A phenylalanine sits on one of the target's helices, with loops nearby, in the middle of the surface a nanobody is modelled to cover. The target is a carrier domain-containing protein from Alphaproteobacteria.

Target: MDPKIADAIAAALSEVTERPVSNVTADMRFDRDFDLDSYMFVQFLLGLEDKVPGLRFDPESIGQAGFNTMGSLADHIAGRVSATGEMADA

Starting nanobody: QVKLQESGGGLVQPGGSLRLSCASSVPLSIFTMLGWYRQAPGKQRELVAGIDGDGSTPYADSVKGRFTISRDDAKNTVFLQMNSLTTEDTAVYYCNAVRTEDEAYYVYWGQGTQVTVSS

The two are predicted to dock like this:
Amino acid sequence: MDPKIADAIAAALSEVTERPVSNVTADMRFDRDFDLDSYMFVQFLLGLEDKVPGLRFDPESIGQAGFNTMGSLADHIAGRVSATGEMADA
Amino acid sequence: QVKLQESGGGLVQPGGSLRLSCASSVPLSIFTMLGWYRQAPGKQRELVAGIDGDGSTPYADSVKGRFTISRDDAKNTVFLQMNSLTTEDTAVYYCNAVRTEDEAYYVYWGQGTQVTVSS
């Protein structure tokens, strides 16, 4: 899991849960490990857009794939921003 | 394949009203949450109104008492009634839906509809 993406995920989770979140691992699950409801999950994704340059969750990028683990989300983000080149050198 | 399509946006004077519609290609009952978000120029997308599976309807503080979210399951459509509009309501409005199945979150967005409140 890309460390920059892992840090963004931890920061966004900390904001949504209103508690410190660190040491996220690829196999952690949003529902079981953090008890996110549907509203909190959307707020988490919007927080990621603010933290990851060039990232936008829209119909072309997110709508048909499900996310259950940190790793699956991190891989999606890495693929998305690598295609735009925005995180590679920043 | 889930698709959401917004309609009903446009230009309206301050104090006016608009009704937004969001048509779903699938029954609304599959979603654990439906909602409207908006994004004004230079700002982040923010929640305007939501409706979840237990009937809870959270509203942003700035729209409480003016906006009403509703759903028509027979038409697979979510609505946002917007009254007493101000220039601060100018934004692109996005339909949003969430489906949770087993351990996965599926989040869907529409393409957006522009609402412009101007004299």
């Amino acid at each position: 899991m890309d460390p920059k993406i892992a840090d963004a995920i931890a920061a966004a989770l900390s904001e949504v849960t209103e508690r410190p979140v660190s040491n996220v691992t690829a196999d952690m699950r949003f529902d079981r490990d953090f008890d996110l409801d549907s509203y909190m999950f959307v707020q988490f994704l919007l927080g990621l857009e603010d933290k990851v340059p060039g990232l936008r969750f829209d119909p072309e990028s997110i709508g048909q794939a499900g996310f259950n683990t940190m790793g699956s989300l991190a891989d999606h983000i890495a693929g998305r921003v690598s295609a735009t080149g925005e995180m590679a050198d920043a | 394949q889930v698709k959401l399509q917004e309609s009903g946006g446009g230009l309206v004077q301050p104090g006016g009203s608009l009704r937004l519609s969001c048509a779903s290609s699938v029954p609304l009952s599959i979603f654990t949450m439906l909602g409207w978000y908006r994004q004004a120029p230079g700002k982040q997308r923010e929640l305007v109104a939501g409706i979840d599976g237990d009937g809870s309807t959270p509203y942003a503080d700035s729209v409480k008492g003016r906006f009403t979210i509703s759903r028509d399951d027979a038409k697979n459509t979510v609505f946002l009634q917007m009254n007493s509009l101000t220039t601060e309501d100018t934004a692109v409005y996005y339909c949003n839906a969430v489906r949770t199945e087993d351990e996965a979150y599926y989040v869907y967005w529409g393409q957006g509809t522009q609402v412009t409140v101007s004299s």

Every structure and binding effect described here is a computer prediction, not a measurement. Numbering runs sequentially along each chain rather than by an antibody scheme.

That phenylalanine is the target's Phe41. The nanobody meets it with CDR3, its third binding loop, while its framework lies against the target's Val42 and Leu46. Each trial makes one or two swaps in the incumbent, the best design so far, and only an improvement is carried forward.

## Position 58

What does P58R do in CDR2? The modelled interaction stays about as strong, so the starting design remains the incumbent. Arginine reaches the target's Tyr39, where proline has no steady contact, but two framework hydrogen bonds to the target's Arg56 disappear, perhaps cancelling the gain.

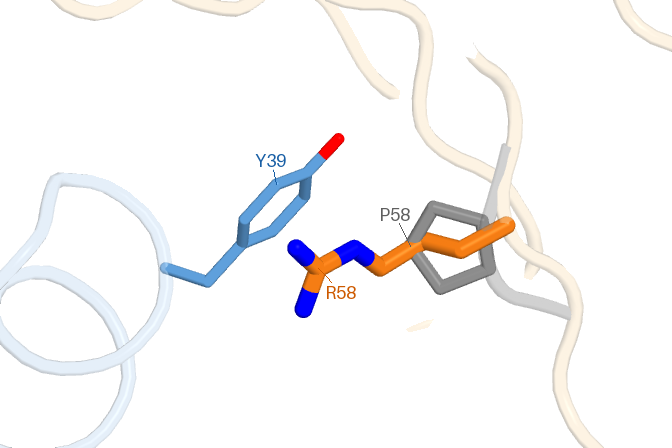
P58R beside the target's Tyr39, with the old side chain gray, the new one orange and target residues blue. In every panel, a dashed line is a polar contact in that particular model; the text follows the consensus of the predictions, so the two can differ.

## Positions 105 and 106

Can Y105M/Y106H replace two CDR3 tyrosines? The pair is predicted to destabilize the complex. Tyr105 lies against the target's Phe30, Asp31, Leu36 and Phe41 and hydrogen-bonds to Leu36's backbone; of these, methionine keeps only Phe41. His106 touches the target's Gly66 but loses Ala65, and a framework salt bridge also goes. Either swap could be responsible.

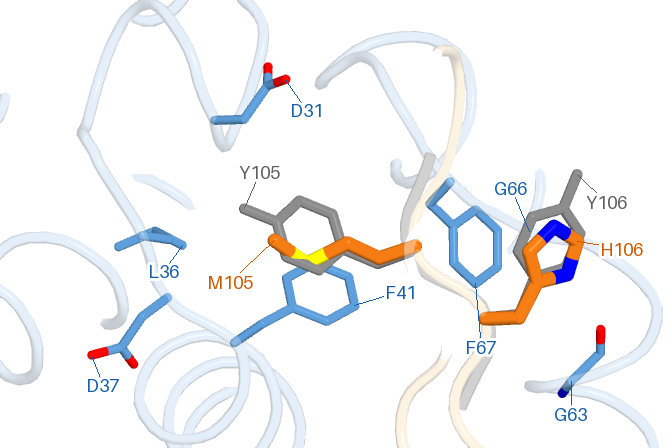
Y105M/Y106H with the target's Asp31, Leu36, Phe41 and Gly66.

## Position 102

Does D102G, also in CDR3, matter? By the model, binding is about as likely as before. Neither aspartate nor glycine makes steady contact with the target, so there seems little to gain or lose.

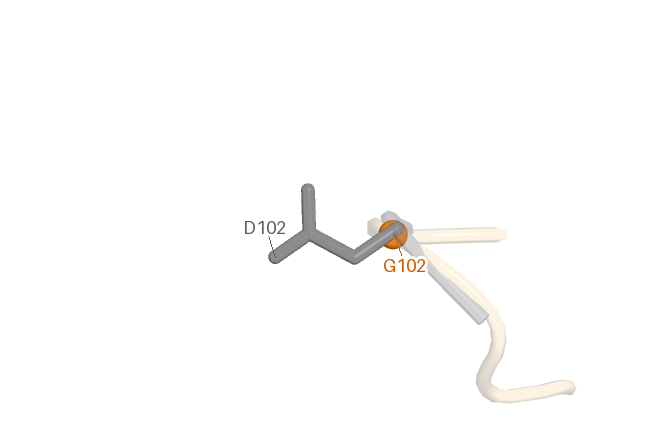
D102G, with no target residue near enough to draw.

## Position 103

What about E103G next door? The modelled interaction gets stronger, and this design becomes the incumbent. Glutamate forms a salt bridge with the target's Arg29, whereas glycine only grazes Arg29, Asp31, Phe67 and Asn68. The contacts alone don't explain the gain; glycine may let the loop settle more comfortably, or relieve repulsion from Asp31.

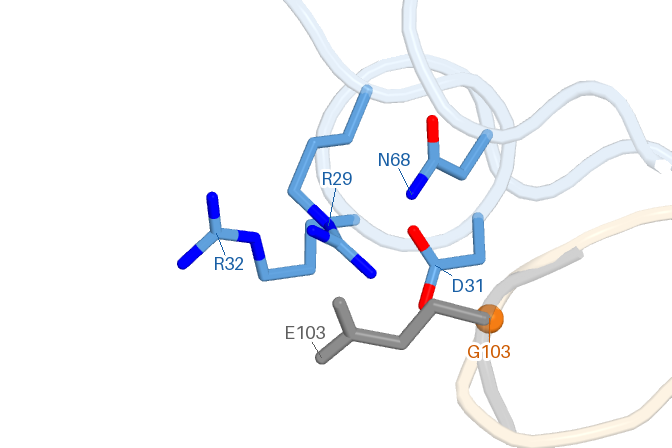
E103G near the target's Arg29, Asp31, Arg32 and Asn68.

## Position 51

How does I51V fare in CDR2? Predicted stability hardly moves, and Ile51 stays. Both residues hydrogen-bond to the target's Tyr39 through their backbone, which a slightly shorter side chain can do just as well.

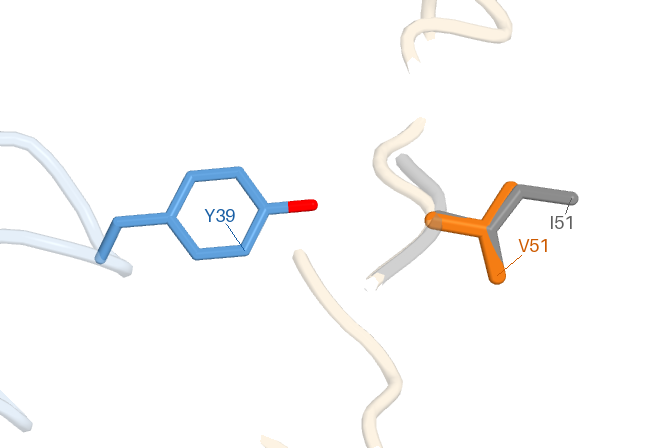
I51V next to the target's Tyr39.

## Positions 56 and 103

What happens when S56D/G103R adds two charges? This design is less likely to bind, by the model. In CDR2, aspartate gives up serine's faint touch on the target's Tyr39. Arg103 forms a salt bridge with the target's Asp31 but also approaches its positive Arg29 and Arg32. Repulsion may outweigh attraction, though neither swap is tested alone.

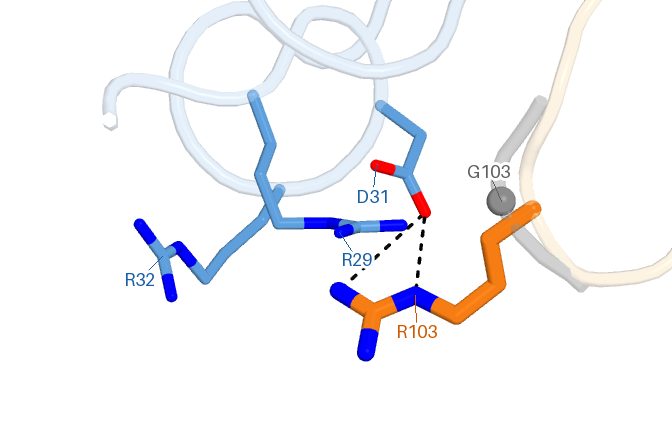
G103R among the target's Arg29, Asp31 and Arg32.

## Tryptophan at 105

How does the larger ring of Y105W fit? It is predicted to destabilize the complex. Tryptophan keeps the target's Phe41 but trades Phe30 and Asp31 for Asp37 and Ser38, losing the hydrogen bond to Leu36. It apparently cannot sit where tyrosine does.

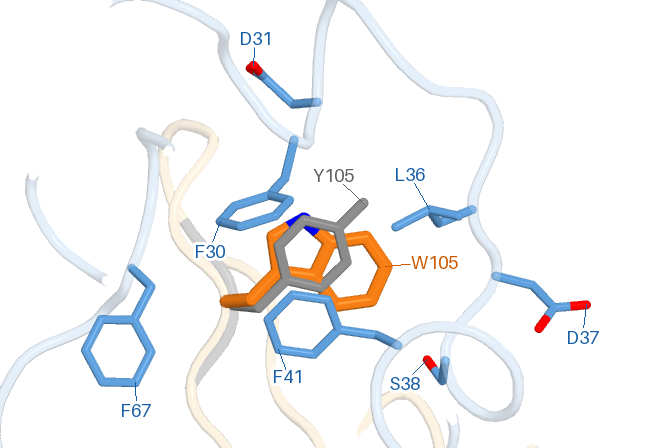
Y105W with the target's Phe30, Asp31, Leu36, Asp37, Ser38 and Phe41.

## Threonine at 105

And Y105T, which offers a hydroxyl on a short side chain? The modelled interaction weakens. Threonine retains the contact with the target's Phe41 and the backbone pairing with Phe67, but loses Phe30, Asp31 and the Leu36 bond. Its hydroxyl probably falls short of where tyrosine holds one.

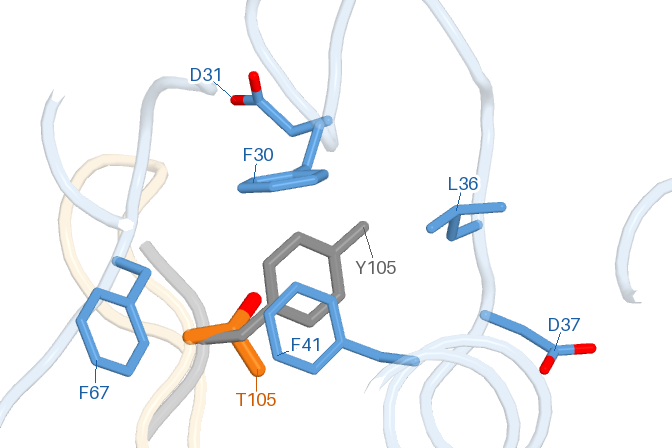
Y105T with the target's Phe30, Asp31, Leu36, Phe41 and Phe67.

## Lysine at 106

What follows from Y106K? Binding becomes less likely, by the model. Tyrosine rests on the target's Ala65 and Gly66, while lysine merely brushes that loop. Such small residues leave the backbone exposed, which plausibly suits a flat ring better than a flexible, charged chain.

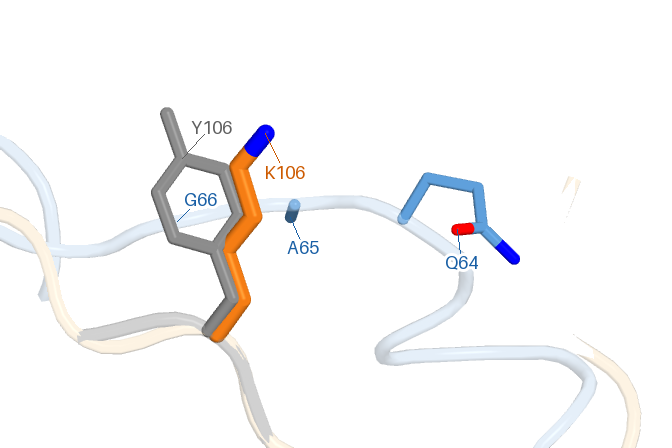
Y106K beside the target's Gln64, Ala65 and Gly66.

## Positions 33 and 58

What does M33L/P58R do across CDR1 and CDR2? Together the swaps are predicted to stabilize the complex, and both enter the incumbent. Leu33 touches the target's Ser38 and Tyr39, as methionine does, and Arg58 touches Tyr39, as proline does in the outgoing incumbent. The binder's Tyr37 gains a hydrogen bond to the target's Gln43. P58R alone made little difference earlier, which hints at leucine or the combination, but M33L is never isolated.

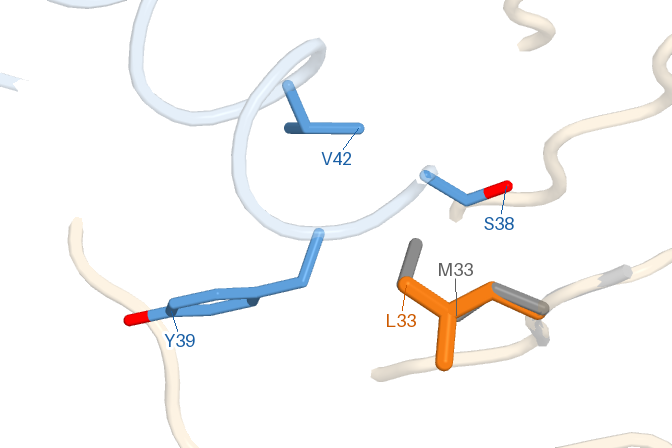
M33L with the target's Ser38, Tyr39 and Val42.

## Glutamine at 106

Does the uncharged Y106Q behave differently from lysine? The modelled interaction again gets weaker. Glutamine loses the target's Ala65 and scarcely reaches Gly66, suggesting that the missing ring matters more than lysine's charge.

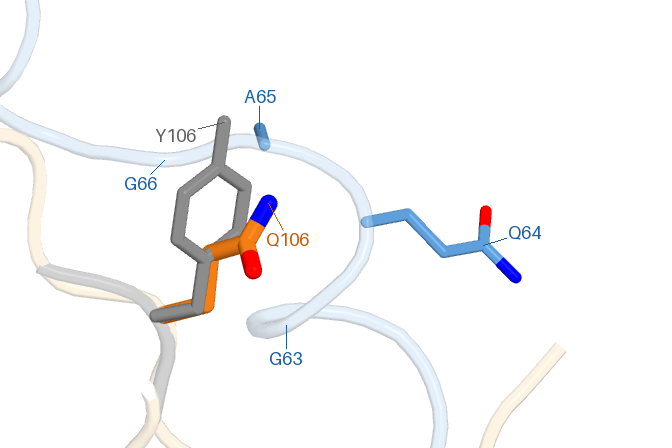
Y106Q along the target's loop from Gly63 to Gly66.

## Positions 32 and 105

How about T32S/Y105H? The pair is predicted to destabilize the complex severely. In CDR1, serine preserves threonine's hydrogen bond to the target's Ser38. Histidine keeps the target's Phe41 and Phe67 but loses Phe30, Asp31 and Leu36, and the binder's first two residues let go of the target's Gln64. The smaller ring is the likelier cause, though the swaps come together.

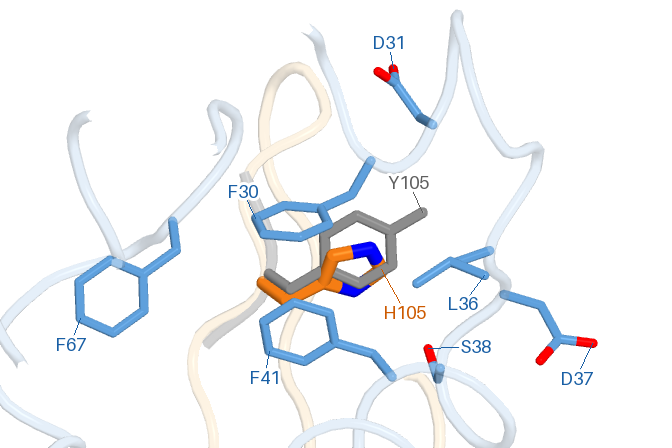
Y105H with the target's Phe30, Asp31, Leu36, Phe41 and Phe67.

## Glycine at 104

What does A104G do to CDR3? By the model, it makes binding less likely. Alanine's methyl group rests on the target's Gly66; glycine loses that contact and only skims Phe67 and Asn68. Even a little nonpolar surface appears useful here.

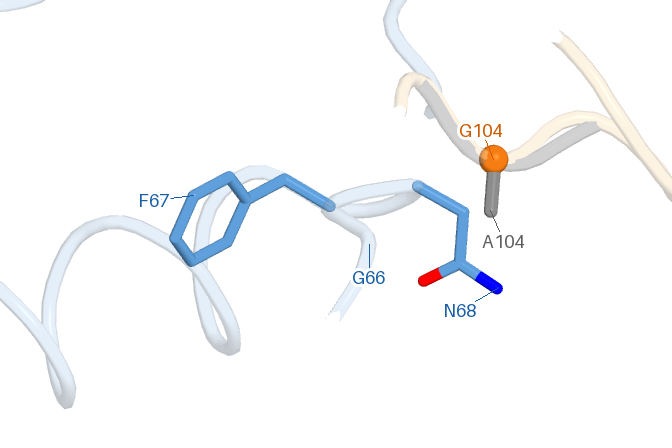
A104G near the target's Gly66, Phe67 and Asn68.

## Leucine at 104

And the opposite direction, A104L? The modelled interaction strengthens, and Leu104 joins the incumbent. Leucine covers the target's Gly66, Phe67 and Asn68, and neighbouring Tyr105 gains a hydrogen bond to the backbone of the target's Asp31. The order of glycine, alanine and leucine suggests that covering more of this loop helps.

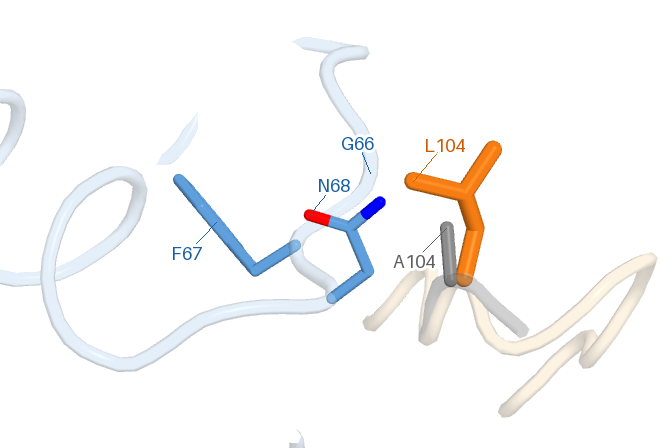
A104L beside the target's Gly66, Phe67 and Asn68.

## Position 108

What comes of Y108R, late in CDR3? Predicted stability is essentially unchanged, so Tyr108 stays. Tyrosine leans on the target's Gln64, while arginine lightly touches Pro59 and Gly63. This ring seems to contribute less than those at 105 and 106.

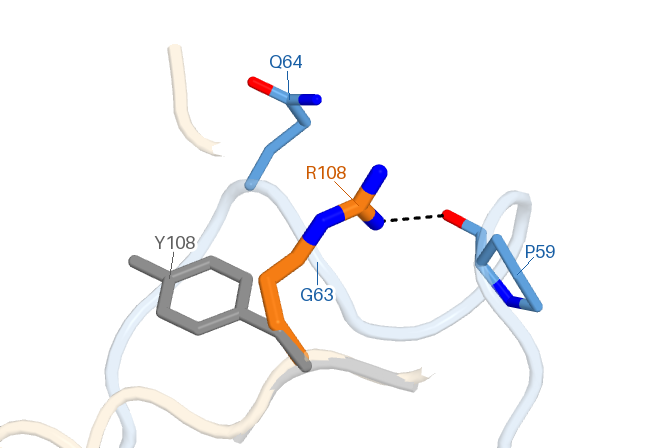
Y108R near the target's Pro59, Gly63 and Gln64.

## Positions 32 and 106

How does T32I/Y106G turn out? The modelled interaction gets much weaker. Isoleucine still touches the target's Ser38 but has no hydroxyl to bond with it, and glycine abandons the target's Ala65 and Gly66. The binder's first two residues also lose the target's Gln64. Both swaps remove an interaction, so the cost cannot be divided between them.

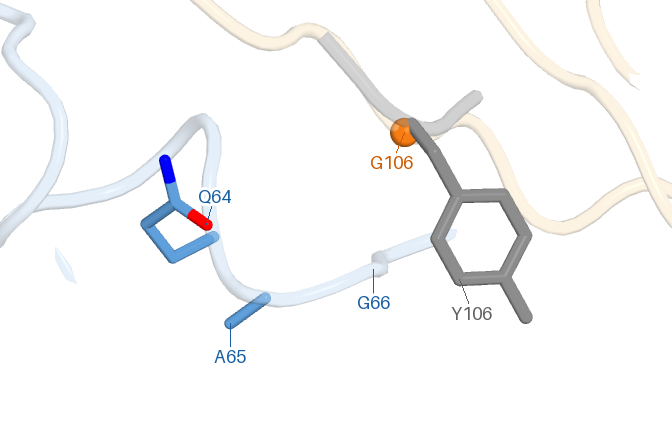
Y106G beside the target's Gln64, Ala65 and Gly66.

## Positions 106 and 107

What about Y106I/V107T? This design is far less likely to bind, by the model. Isoleucine keeps the target's Gly66 but not Ala65. Val107 nestles among the target's Phe41, Leu45 and Ile62, whereas threonine holds only Phe41. A hydroxyl probably suits that oily patch poorly, although the loss of Tyr106 could explain much of the drop.

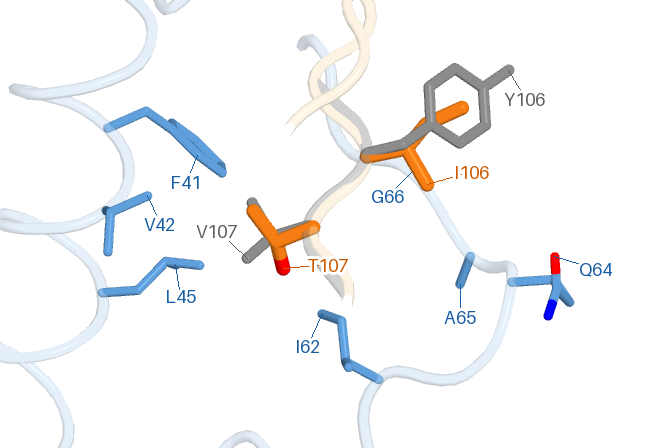
Y106I/V107T with the target's Phe41, Leu45, Ile62, Ala65 and Gly66.

## Arginine at 105

Can Y105R take over tyrosine's role? It is predicted to destabilize the complex greatly. Arginine retains the hydrogen bond to the target's Leu36 and the contacts with Phe41 and Phe67. However, it no longer lies against Phe30, Asp31 or Leu36, and the bond to Asp31's backbone goes. The Leu36 bond seems insufficient without the ring's fit.

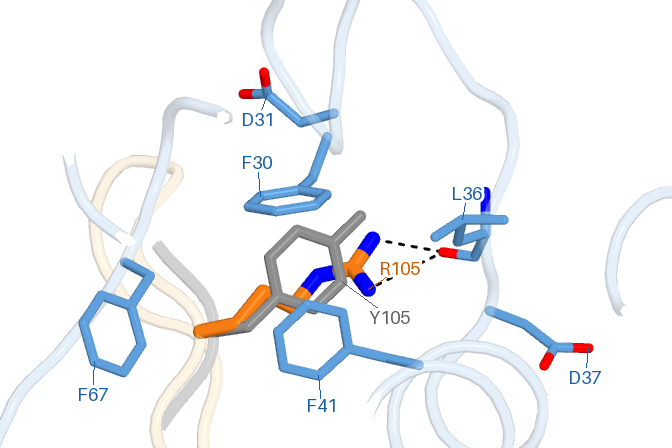
Y105R with the target's Phe30, Asp31, Leu36, Phe41 and Phe67.

## Phenylalanine at 103

What does G103F bring? The modelled interaction becomes weaker, and Gly103 stays. Phenylalanine presses on the target's Arg29 and Asp31, charged neighbours that may resent being shielded from water. Every design with a side chain here trails its glycine counterpart, suggesting a need for room or backbone freedom.

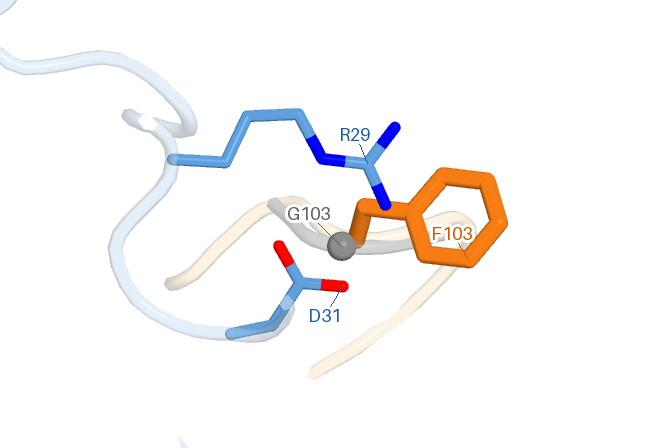
G103F beside the target's Arg29 and Asp31.

## The resulting design

The best design carries M33L/P58R/E103G/A104L. By the model it is far more likely to bind than the start, and its interface is predicted with confidence.

Final nanobody: QVKLQESGGGLVQPGGSLRLSCASSVPLSIFTLLGWYRQAPGKQRELVAGIDGDGSTRYADSVKGRFTISRDDAKNTVFLQMNSLTTEDTAVYYCNAVRTEDGLYYVYWGQGTQVTVSS

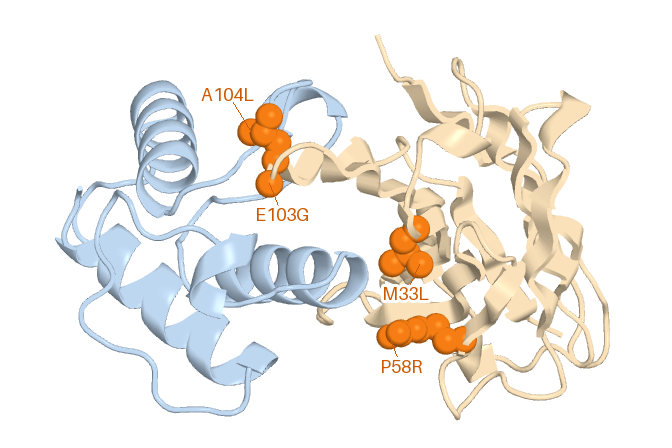
The final complex, with the target pale blue, the binder pale orange and the changed side chains as orange spheres.

So what does this target want from a binder? The predictions favor a CDR3 built around tyrosine at 105, whose ring fits among the target's Phe30, Leu36 and Phe41 while it hydrogen-bonds to the target's backbone. Around it they favor glycine at 103, leucine at 104 and a flat tyrosine ring at 106. Less certainly, they favor nonpolar valine at 107, a hydroxyl at 32, and Leu33 paired with Arg58 over the target's Tyr39. The framework's Tyr37, Arg45 and Trp109 cover the target's Leu46, but go untested.

Positions 51, 102 and 108 tolerate the swaps tried. The predictions argue against replacing Tyr105 or Tyr106, stripping the side chain from 104, or putting bulk or charge at 103, even when it offers a salt bridge.